# A nanobody against LAFE_0C01178g1_1

The target was LAFE_0C01178g1_1, a protein from Saccharomycetales, and the starting design was a 126-residue nanobody. Residues are numbered sequentially along each chain, not by an antibody scheme.

Target: MSDQPNQKIDLAQVVPNAVGMLAFDENDNVIEASGLGKDRVTDIAQLKLVELDSEGFGLLQVENVQIIILKQEGKMIAVYTYIKP

Starting design: QVQLVESGGGLVQAGGSLRLSCAASGRDSLIVAVGWFRQAPGKEREIVGAIKWILGSTYYADSVRGRVTISRDYAQNTVYLQMNSLKPEDTAVYYCAAQVIYTPRPIYEEDIYDYWGQGTQVTVSS

A model of the two together, with the target as the first chain:
């Protein structure tokens, strides 16, 4: 099975039990979406408000959903996971 | 909750190497960072180094500069501390600690770590 044709977002592979991802640029254009992330484009405004550390990492937890956020070079990647899968 | 178990400690001659492991279990929470700390007899506990779990960026204390490497294995939920060129001054109990409750504070700060292992003894003979 071919696993790396162009580019891959490794964040989803390193977050345990990832159920989706959403990537968008600084103009809120969706670059990629998978799983739960396809239904979460309306989260972009809230995700941009999350406090990030000096490397662009952030985390938002709402009830049983964790959203791991990484901002790099003008792109934001959000990975969705459930707590206690 | 999260449970941390250190292993790999032991007796080693000066100039030797050891690799410590910190295995994490309990999948209720995402581990955000793992820190390695040590406490020598008669001294306060001090940071050795730390790693951010997702990004892999590391911090190392000046006392171990150039002699240690921290790495992680996502599949095994394990963090390693590789120590080289060991000195008698490195003799201590080594602890791993995990940050679970995220704050954007530096990973070298001891009070961000929520869970602690019971420690593994490293003894370096001259």
């Amino acid at each position: 099975m071919s696993d790396q044709p162009n580019q891959k977002i490794d964040l989803a592979q390193v977050v345990p039990n990832a159920v989706g991802m959403l990537a968008f640029d600084e103009n809120d254009n969706v670059i990629e979406a998978s799983g739960l992330g396809k239904d979460r484009v309306t989260d972009i405004a809230q995700l941009k408000l999350v406090e990030l550390d000096s490397e662009g990492f952030g985390l938002l937890q709402v009830e049983n959903v964790q959203i791991i956020i990484l901002k790099q070079e003008g792109k934001m990647i959000a990975v969705y996971t459930y707590i206690k899968p | 909750q999260v449970q941390l178990v250190e292993s790999g400690g032991g007796l080693v001659q000066a100039g030797g190497s050891l690799r410590l492991s910190c295995a994490a279990s309990g999948r209720d929470s995402l581990i955000v960072a793992v820190g390695w700390f040590r406490q020598a007899p008669g001294k306060e506990r001090e940071i050795v180094g730390a790693i951010k779990w997702i990004l892999g960026s590391t911090y190392y204390a000046d006392s171990v500069r150039g002699r240690v490497t921290i790495s992680r294995d996502y599949a095994q939920n394990t963090v390693y501390l590789q120590m080289n060129s060991l000195k008698p001054e490195d003799t201590a109990v080594y602890y791993c600690a995990a940050q679970v409750i995220y704050t954007p504070r530096p990973i070298y700060e001891e009070d961000i770590y929520d869970y602690w292992g019971q420690g593994t003894q490293v003894t370096v003979s001259s």

The nanobody began with all three CDR loops on the target. CDR1 lay against Ile68 and Lys84. CDR2 set hydrophobic side chains against Val14, Phe57 and Leu70, and polar ones against the acidic Asp53 and Glu55. CDR3 covered the strand from Phe57 to Leu59 and the loop before it, while the binder's framework residue Tyr74 also touched the target's Val14.

All structures and binding effects here came from computation, so they are plausible estimates rather than measurements. Each round edited the best design so far and was compared with it.

## The target's strands and acidic loop

Round 1 combined L30M and K52H. The binder's Leu30 had rested on the target's Ile68, and its Lys52 had formed salt bridges with Asp53 and Glu55. The pair was predicted to be harmless, with no gain, and was not kept. Met30 still met Ile68, while His52 gave up the salt bridges and lay against the target's Phe57, perhaps an even trade.

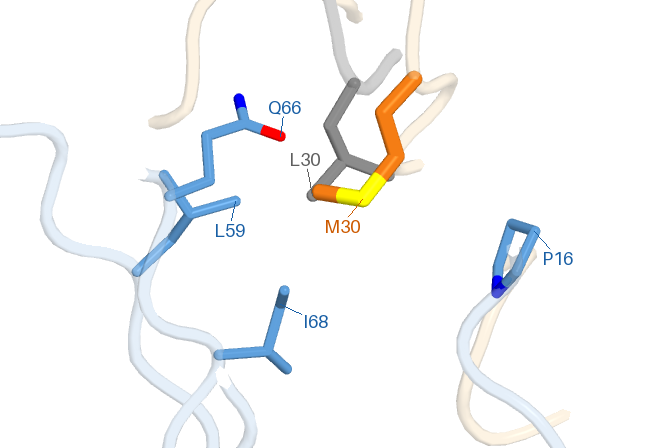
L30M near the target's Pro16, Leu59, Gln66 and Ile68, with the old side chain in gray, the new one in orange and target residues in blue. In every panel, a dashed line is a polar contact in that particular model; the text counts only contacts that most of the models share.

Round 2 tried P104L in CDR3, where proline sat against the target's Glu51 and Asp53. Predicted binding hardly moved, and proline stayed. Leucine touched the same residues, suggesting that extra hydrophobic bulk had little to gain beside this acidic loop.

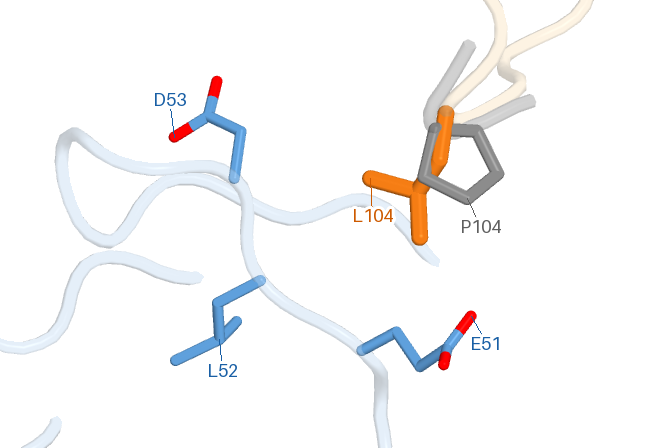
P104L beside the target's Glu51, Leu52 and Asp53.

In round 3, L30I changed the shape of the side chain on the target's Ile68. It was predicted to be helpful and was carried forward. Ile30 held that contact and also reached Gln66. Since leucine and isoleucine are the same size, the position of the branch probably improved the fit.

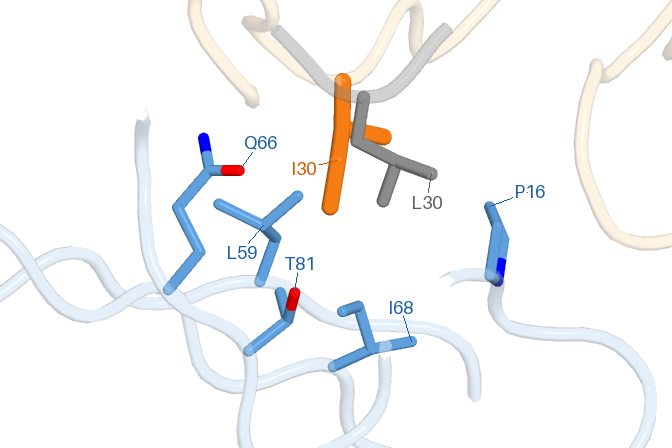
L30I among the target's Pro16, Leu59, Gln66, Ile68 and Thr81.

Round 4 made L55D in CDR2, replacing a leucine nestled against the target's Glu55, Phe57 and Leu70. The edit was predicted to be severely damaging and was dropped. The binder could no longer be placed reliably. Aspartate presumably removed hydrophobic contact while bringing a negative charge close to the target's Glu55.

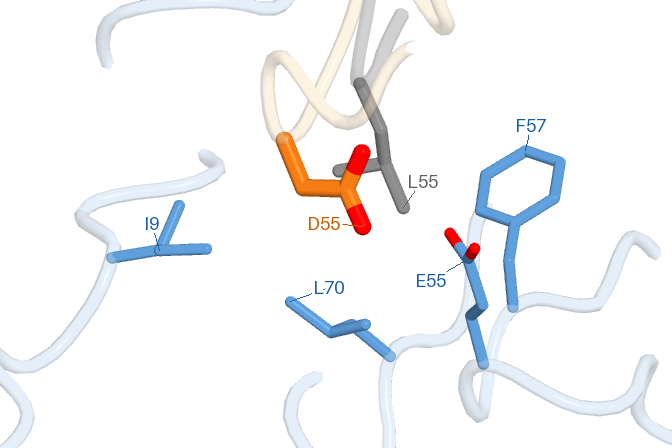
L55D with the target's Ile9, Glu55, Phe57 and Leu70.

Round 5 introduced S29L at a CDR1 serine with no consistent target contact. Predicted binding was stronger, and the edit was retained. Leu29 reached the target's Ile83, probably covering a hydrophobic surface that the small, polar serine had left unused.

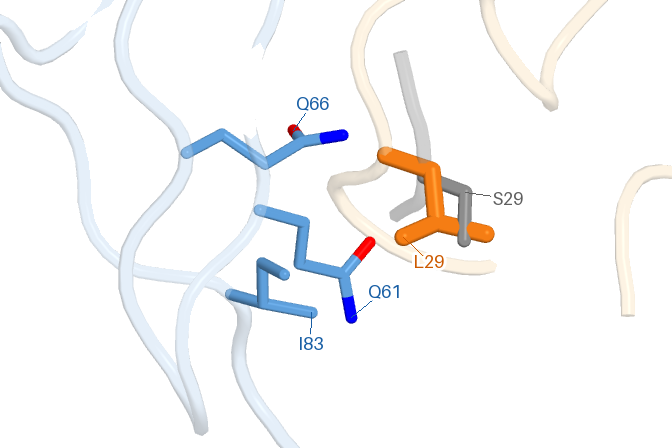
S29L near the target's Gln61, Gln66 and Ile83.

## CDR3 and the Phe57 strand

Round 6 paired Y102E with P104D. The binder's Tyr102 had lain along the target's Phe57, Gly58 and Leu59, hydrogen bonding to the backbone of Glu51, Asp53 and Phe57; Pro104 had touched Glu51 and Asp53. Predicted binding was far weaker, and both edits were discarded. No dependable complex emerged. Losing the ring and adding acids beside an acidic loop could both have contributed.

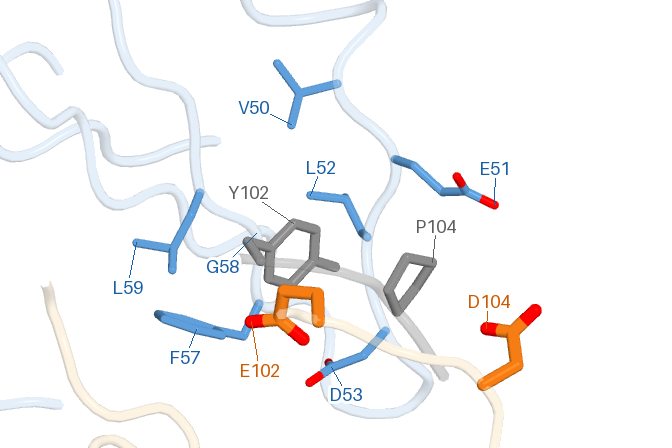
Y102E and P104D beside the target's Glu51, Asp53, Phe57 and Leu59.

Round 7 brought together K52R, I54L, Y102N and P104W. Besides the same CDR3 contacts, these touched on Lys52's salt bridges to the target's Asp53 and Glu55 and Ile54's contact with its Phe57. The set was predicted to be very harmful and was rejected. The binding geometry became uncertain; loss of the aromatic ring was a plausible cause, but no edit could be singled out.

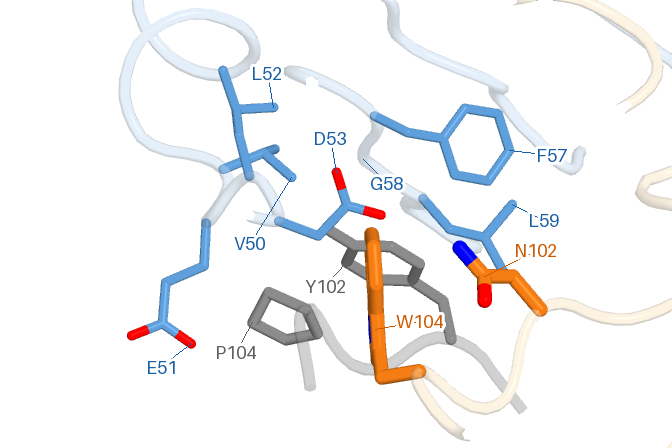
Y102N and P104W near the target's Glu51, Asp53, Phe57 and Leu59.

Round 8 tested Y102R alone, replacing the ring that lay along the target's Phe57 to Leu59. Predicted binding fell steeply, so tyrosine remained. Again there was no trustworthy placement. Despite the nearby acids, a flexible positive side chain apparently could not substitute for a flat ring on this strand.

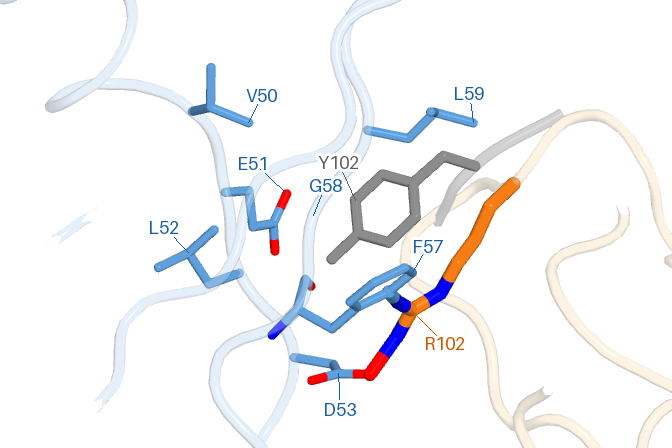
Y102R with the target's Glu51, Asp53, Phe57, Gly58 and Leu59.

In round 9, Y102F removed the hydroxyl from that ring, and P104R replaced the proline beside the target's Glu51 and Asp53. Together they were predicted to be advantageous, and both were adopted. Phe102 lost the backbone hydrogen bonds but held the strand and added contact with the target's Leu52 and Asp53. Arg104 touched Leu52 and formed a salt bridge with Glu51, while the binder's Leu55 slipped off Phe57. Either closer ring contact or charge pairing might explain the gain.

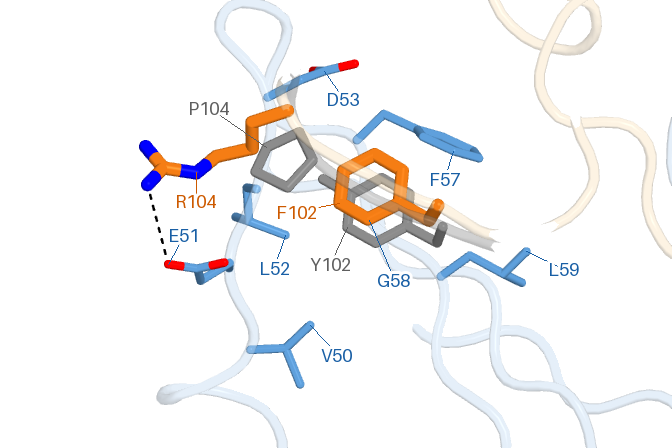
Y102F and P104R against the target's Glu51, Leu52, Asp53, Phe57 and Leu59.

## CDR1 and the target's C-terminal tail

Round 10 made D28W, at an aspartate that only grazed the target's Asn17, Gln66, Tyr82 and Lys84. This was predicted to be harmful and was set aside. Trp28 did lie against Lys84, so the contacts did not explain the loss.

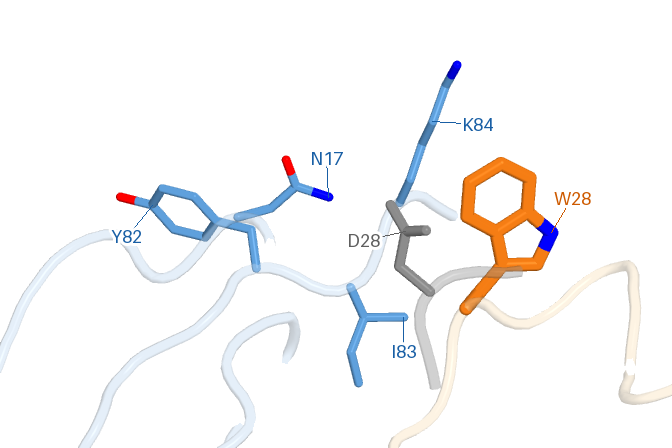
D28W near the target's Asn17, Tyr82, Ile83 and Lys84.

Round 11 tried R27K, where arginine hydrogen bonded to the backbone of the target's Lys84. The swap was predicted to be tolerated but brought no benefit, and arginine stayed. Lys27 made no lasting contact, which suggested that the hydrogen bond had been worth little.

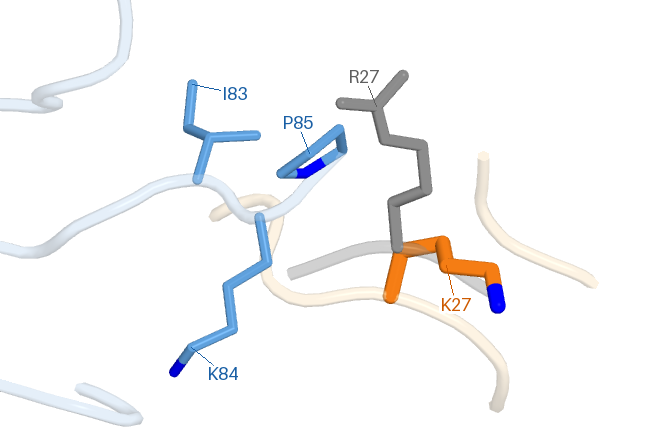
R27K beside the target's Ile83, Lys84 and Pro85.

Round 12 combined D28W, I31L, V32A and R104P. The binder's Asp28 had only its glancing contacts, Ile31 had no regular partner, Val32 brushed the target's Phe57 and Leu59, and Arg104 paired with Glu51. Predicted binding came out stronger, and all four edits went forward.

Trp28 now lay against the target's Pro16 and Lys84, with a backbone-to-backbone hydrogen bond to Lys84. Leu31 skimmed Leu59, Ala32 made no steady contact, and Pro104 returned to Glu51 and Asp53. The binder's Leu55 regained Phe57, while its Ile30 lost Thr81 and its Phe102 lost Leu52. Because D28W alone had been predicted to hurt, the accompanying edits may have let CDR1 seat the tryptophan differently.

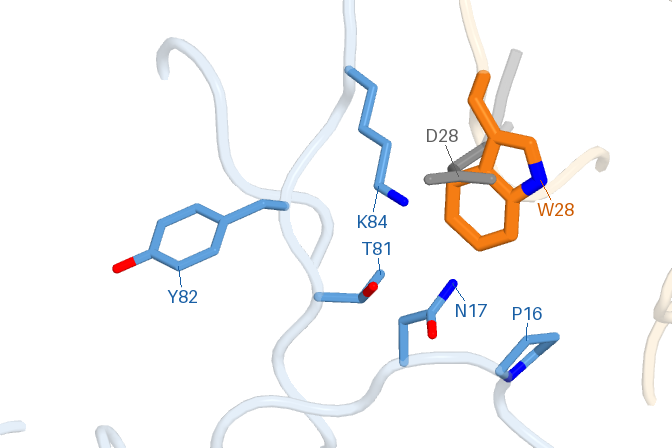
D28W among the target's Pro16, Asn17, Thr81, Tyr82 and Lys84.

## CDR2 and its neighboring loops

Round 13 made G26S, I30V, S57R and F102Y. Gly26 had been just within reach of the target's Pro85, and Ile30 had contacted Pro16, Leu59, Gln66 and Ile68. The binder's Ser57 hydrogen bonded to Glu55, and Phe102 covered Asp53 and the Phe57 strand. The combination was predicted to be strongly damaging and was not retained.

Arg57 gained a salt bridge to the target's Glu55, Tyr102 a hydrogen bond to Phe57's backbone, and Ile54 a contact with Val14. However, Ser26 had no stable partner, Val30 covered less, and Trp28 lost both Pro16 and its backbone hydrogen bond. A loosened CDR1 may have outweighed the additions.

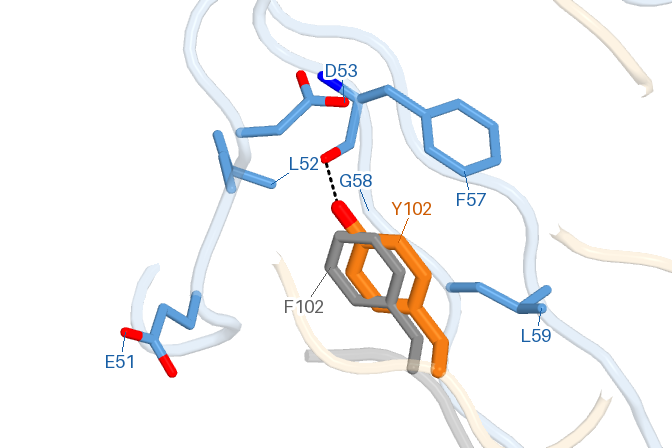
F102Y with the target's Glu51, Asp53, Phe57, Gly58 and Leu59.

Round 14 paired L55I with F102Y. The binder's Leu55 had touched the target's Ile9, Glu55, Phe57 and Leu70, and Phe102 lay as before. Predicted binding was much weaker, and neither edit was kept. Ile55 missed Leu70 and Trp28 left Pro16, although Tyr102 hydrogen bonded to the backbone of Asp53 and Phe57. Poorer hydrophobic fit or the cost of burying a hydroxyl could have been responsible.

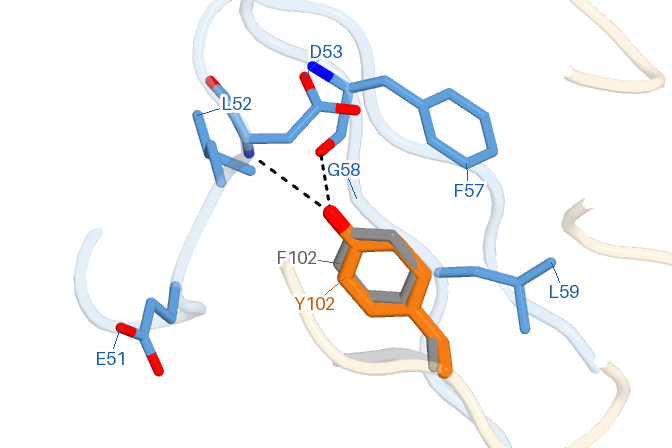
F102Y beside the target's Leu52, Asp53, Phe57 and Leu59.

Round 15 combined W28F, K52H, S57Y and F102L. The old residues had engaged the target's Pro16 and Lys84 from CDR1, Asp53 and Glu55 from CDR2, and the Phe57 strand from CDR3. These edits were predicted to be very harmful and were dropped. The complex was too uncertain to interpret, perhaps because all three loops were disturbed at once.

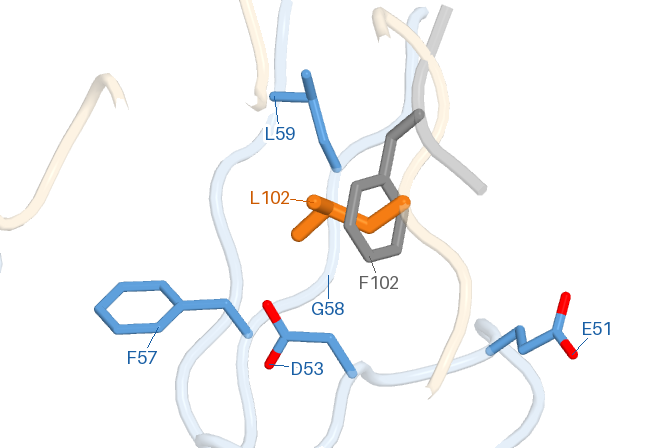
F102L near the target's Glu51, Asp53, Phe57, Gly58 and Leu59.

In round 16 the edits were I30R, L31K, I54V and L55S. Ile30 had occupied the patch around the target's Ile68, Leu31 had brushed Leu59, and Ile54 and Leu55 had shared Phe57. Predicted binding weakened drastically, and the set was discarded. No reliable arrangement was found, probably because charged or smaller side chains suited these largely hydrophobic patches poorly.

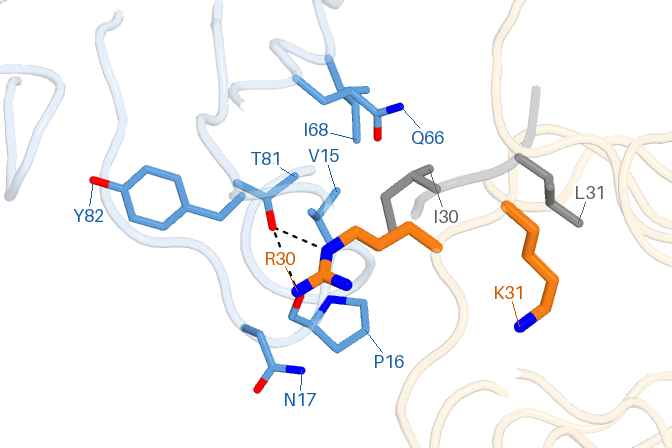
I30R and L31K near the target's Pro16, Gln66, Ile68 and Thr81.

## CDR1 beside Ile83 and Pro85

Round 17 introduced R27Y and L31F. Arg27 had only skirted the target's Ile83, Lys84 and Pro85, and Leu31 had lightly touched Leu59. The pair was predicted to be helpful and became part of the best design so far. Tyr27 settled against Ile83 and Pro85, while Phe31 remained marginal. Trp28 lost its packing against Lys84, and Phe102 left Asp53. A ring on the tail's nonpolar side chains was a plausible source of the gain, though neither edit was tested alone.

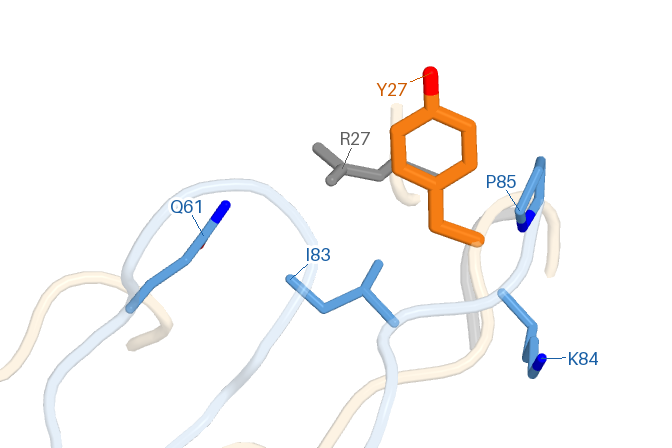
R27Y beside the target's Gln61, Ile83, Lys84 and Pro85.

Round 18 made Y27H and F102Y, altering the rings on the target's Ile83 and Pro85 and on its Phe57 strand. Weaker binding was predicted, so both were left behind. His27 kept the same partners, and Tyr102 added a hydrogen bond to Phe57's backbone. The contacts gave no clear explanation, although both replacements were more polar.

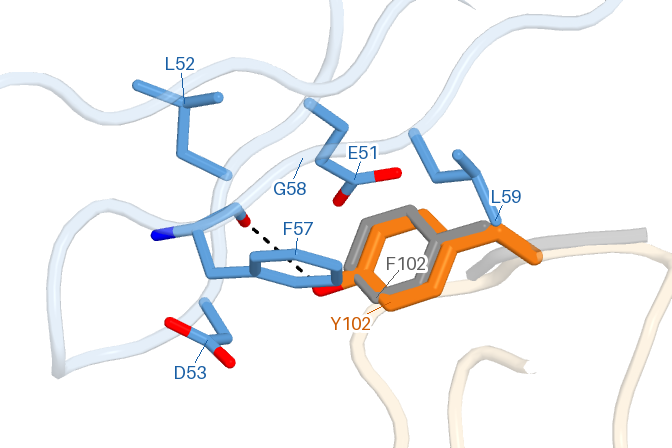
F102Y against the target's Asp53, Phe57, Gly58 and Leu59.

Round 19 paired Y27T with A32Q. Tyr27 had rested on the target's Ile83 and Pro85, and Ala32 now grazed Phe57 and Leu59. The edits were predicted to be severely damaging and were rejected. The binder's position became unreliable. Threonine may have been too small to cover the tail, or glutamine too large near the strand.

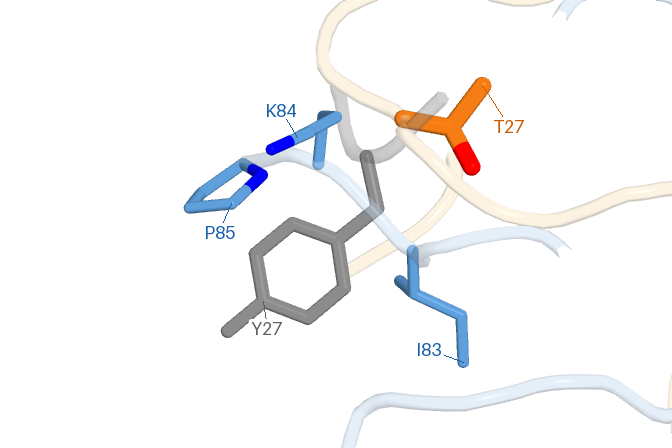
Y27T near the target's Ile83, Lys84 and Pro85, with the variant laid onto the earlier design's pose.

## What this target wants

The best design overall came from round 17. It carried R27Y, D28W, S29L, L30I, I31F, V32A and Y102F, had a confidently modelled interface, and was predicted to bind far more strongly than the start.

Final design: QVQLVESGGGLVQAGGSLRLSCAASGYWLIFAAVGWFRQAPGKEREIVGAIKWILGSTYYADSVRGRVTISRDYAQNTVYLQMNSLKPEDTAVYYCAAQVIFTPRPIYEEDIYDYWGQGTQVTVSS

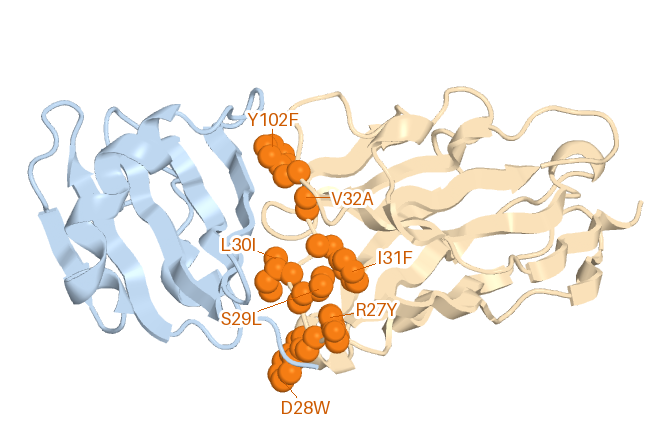
The whole final complex, with the target in pale blue, the binder in pale orange and side chains that differ from the start as orange spheres.

The predictions favored a hydrophobic CDR1: a ring at binder position 27 for the target's Ile83 and Pro85, leucine at 29 for Ile83, and isoleucine at 30 for Pro16 and Ile68. Trp28, which ended against Asn17 with a backbone hydrogen bond to Lys84, was favored only alongside other edits.

Around the target's Phe57, they favored keeping the binder's Ile54 and Leu55, with an aromatic ring at 102. Phenylalanine looked preferable to tyrosine there, though that swap was never isolated. The binder's Lys52 and Ser57 complemented the acidic loop, but the salt bridges appeared negotiable, and position 104 accepted proline, leucine or arginine.

The predictions argued most clearly against acid at binder position 55 and against losing the ring at 102. An added hydrogen bond or salt bridge was no guarantee of stronger predicted binding; well-fitted hydrophobic contact was the more consistent guide.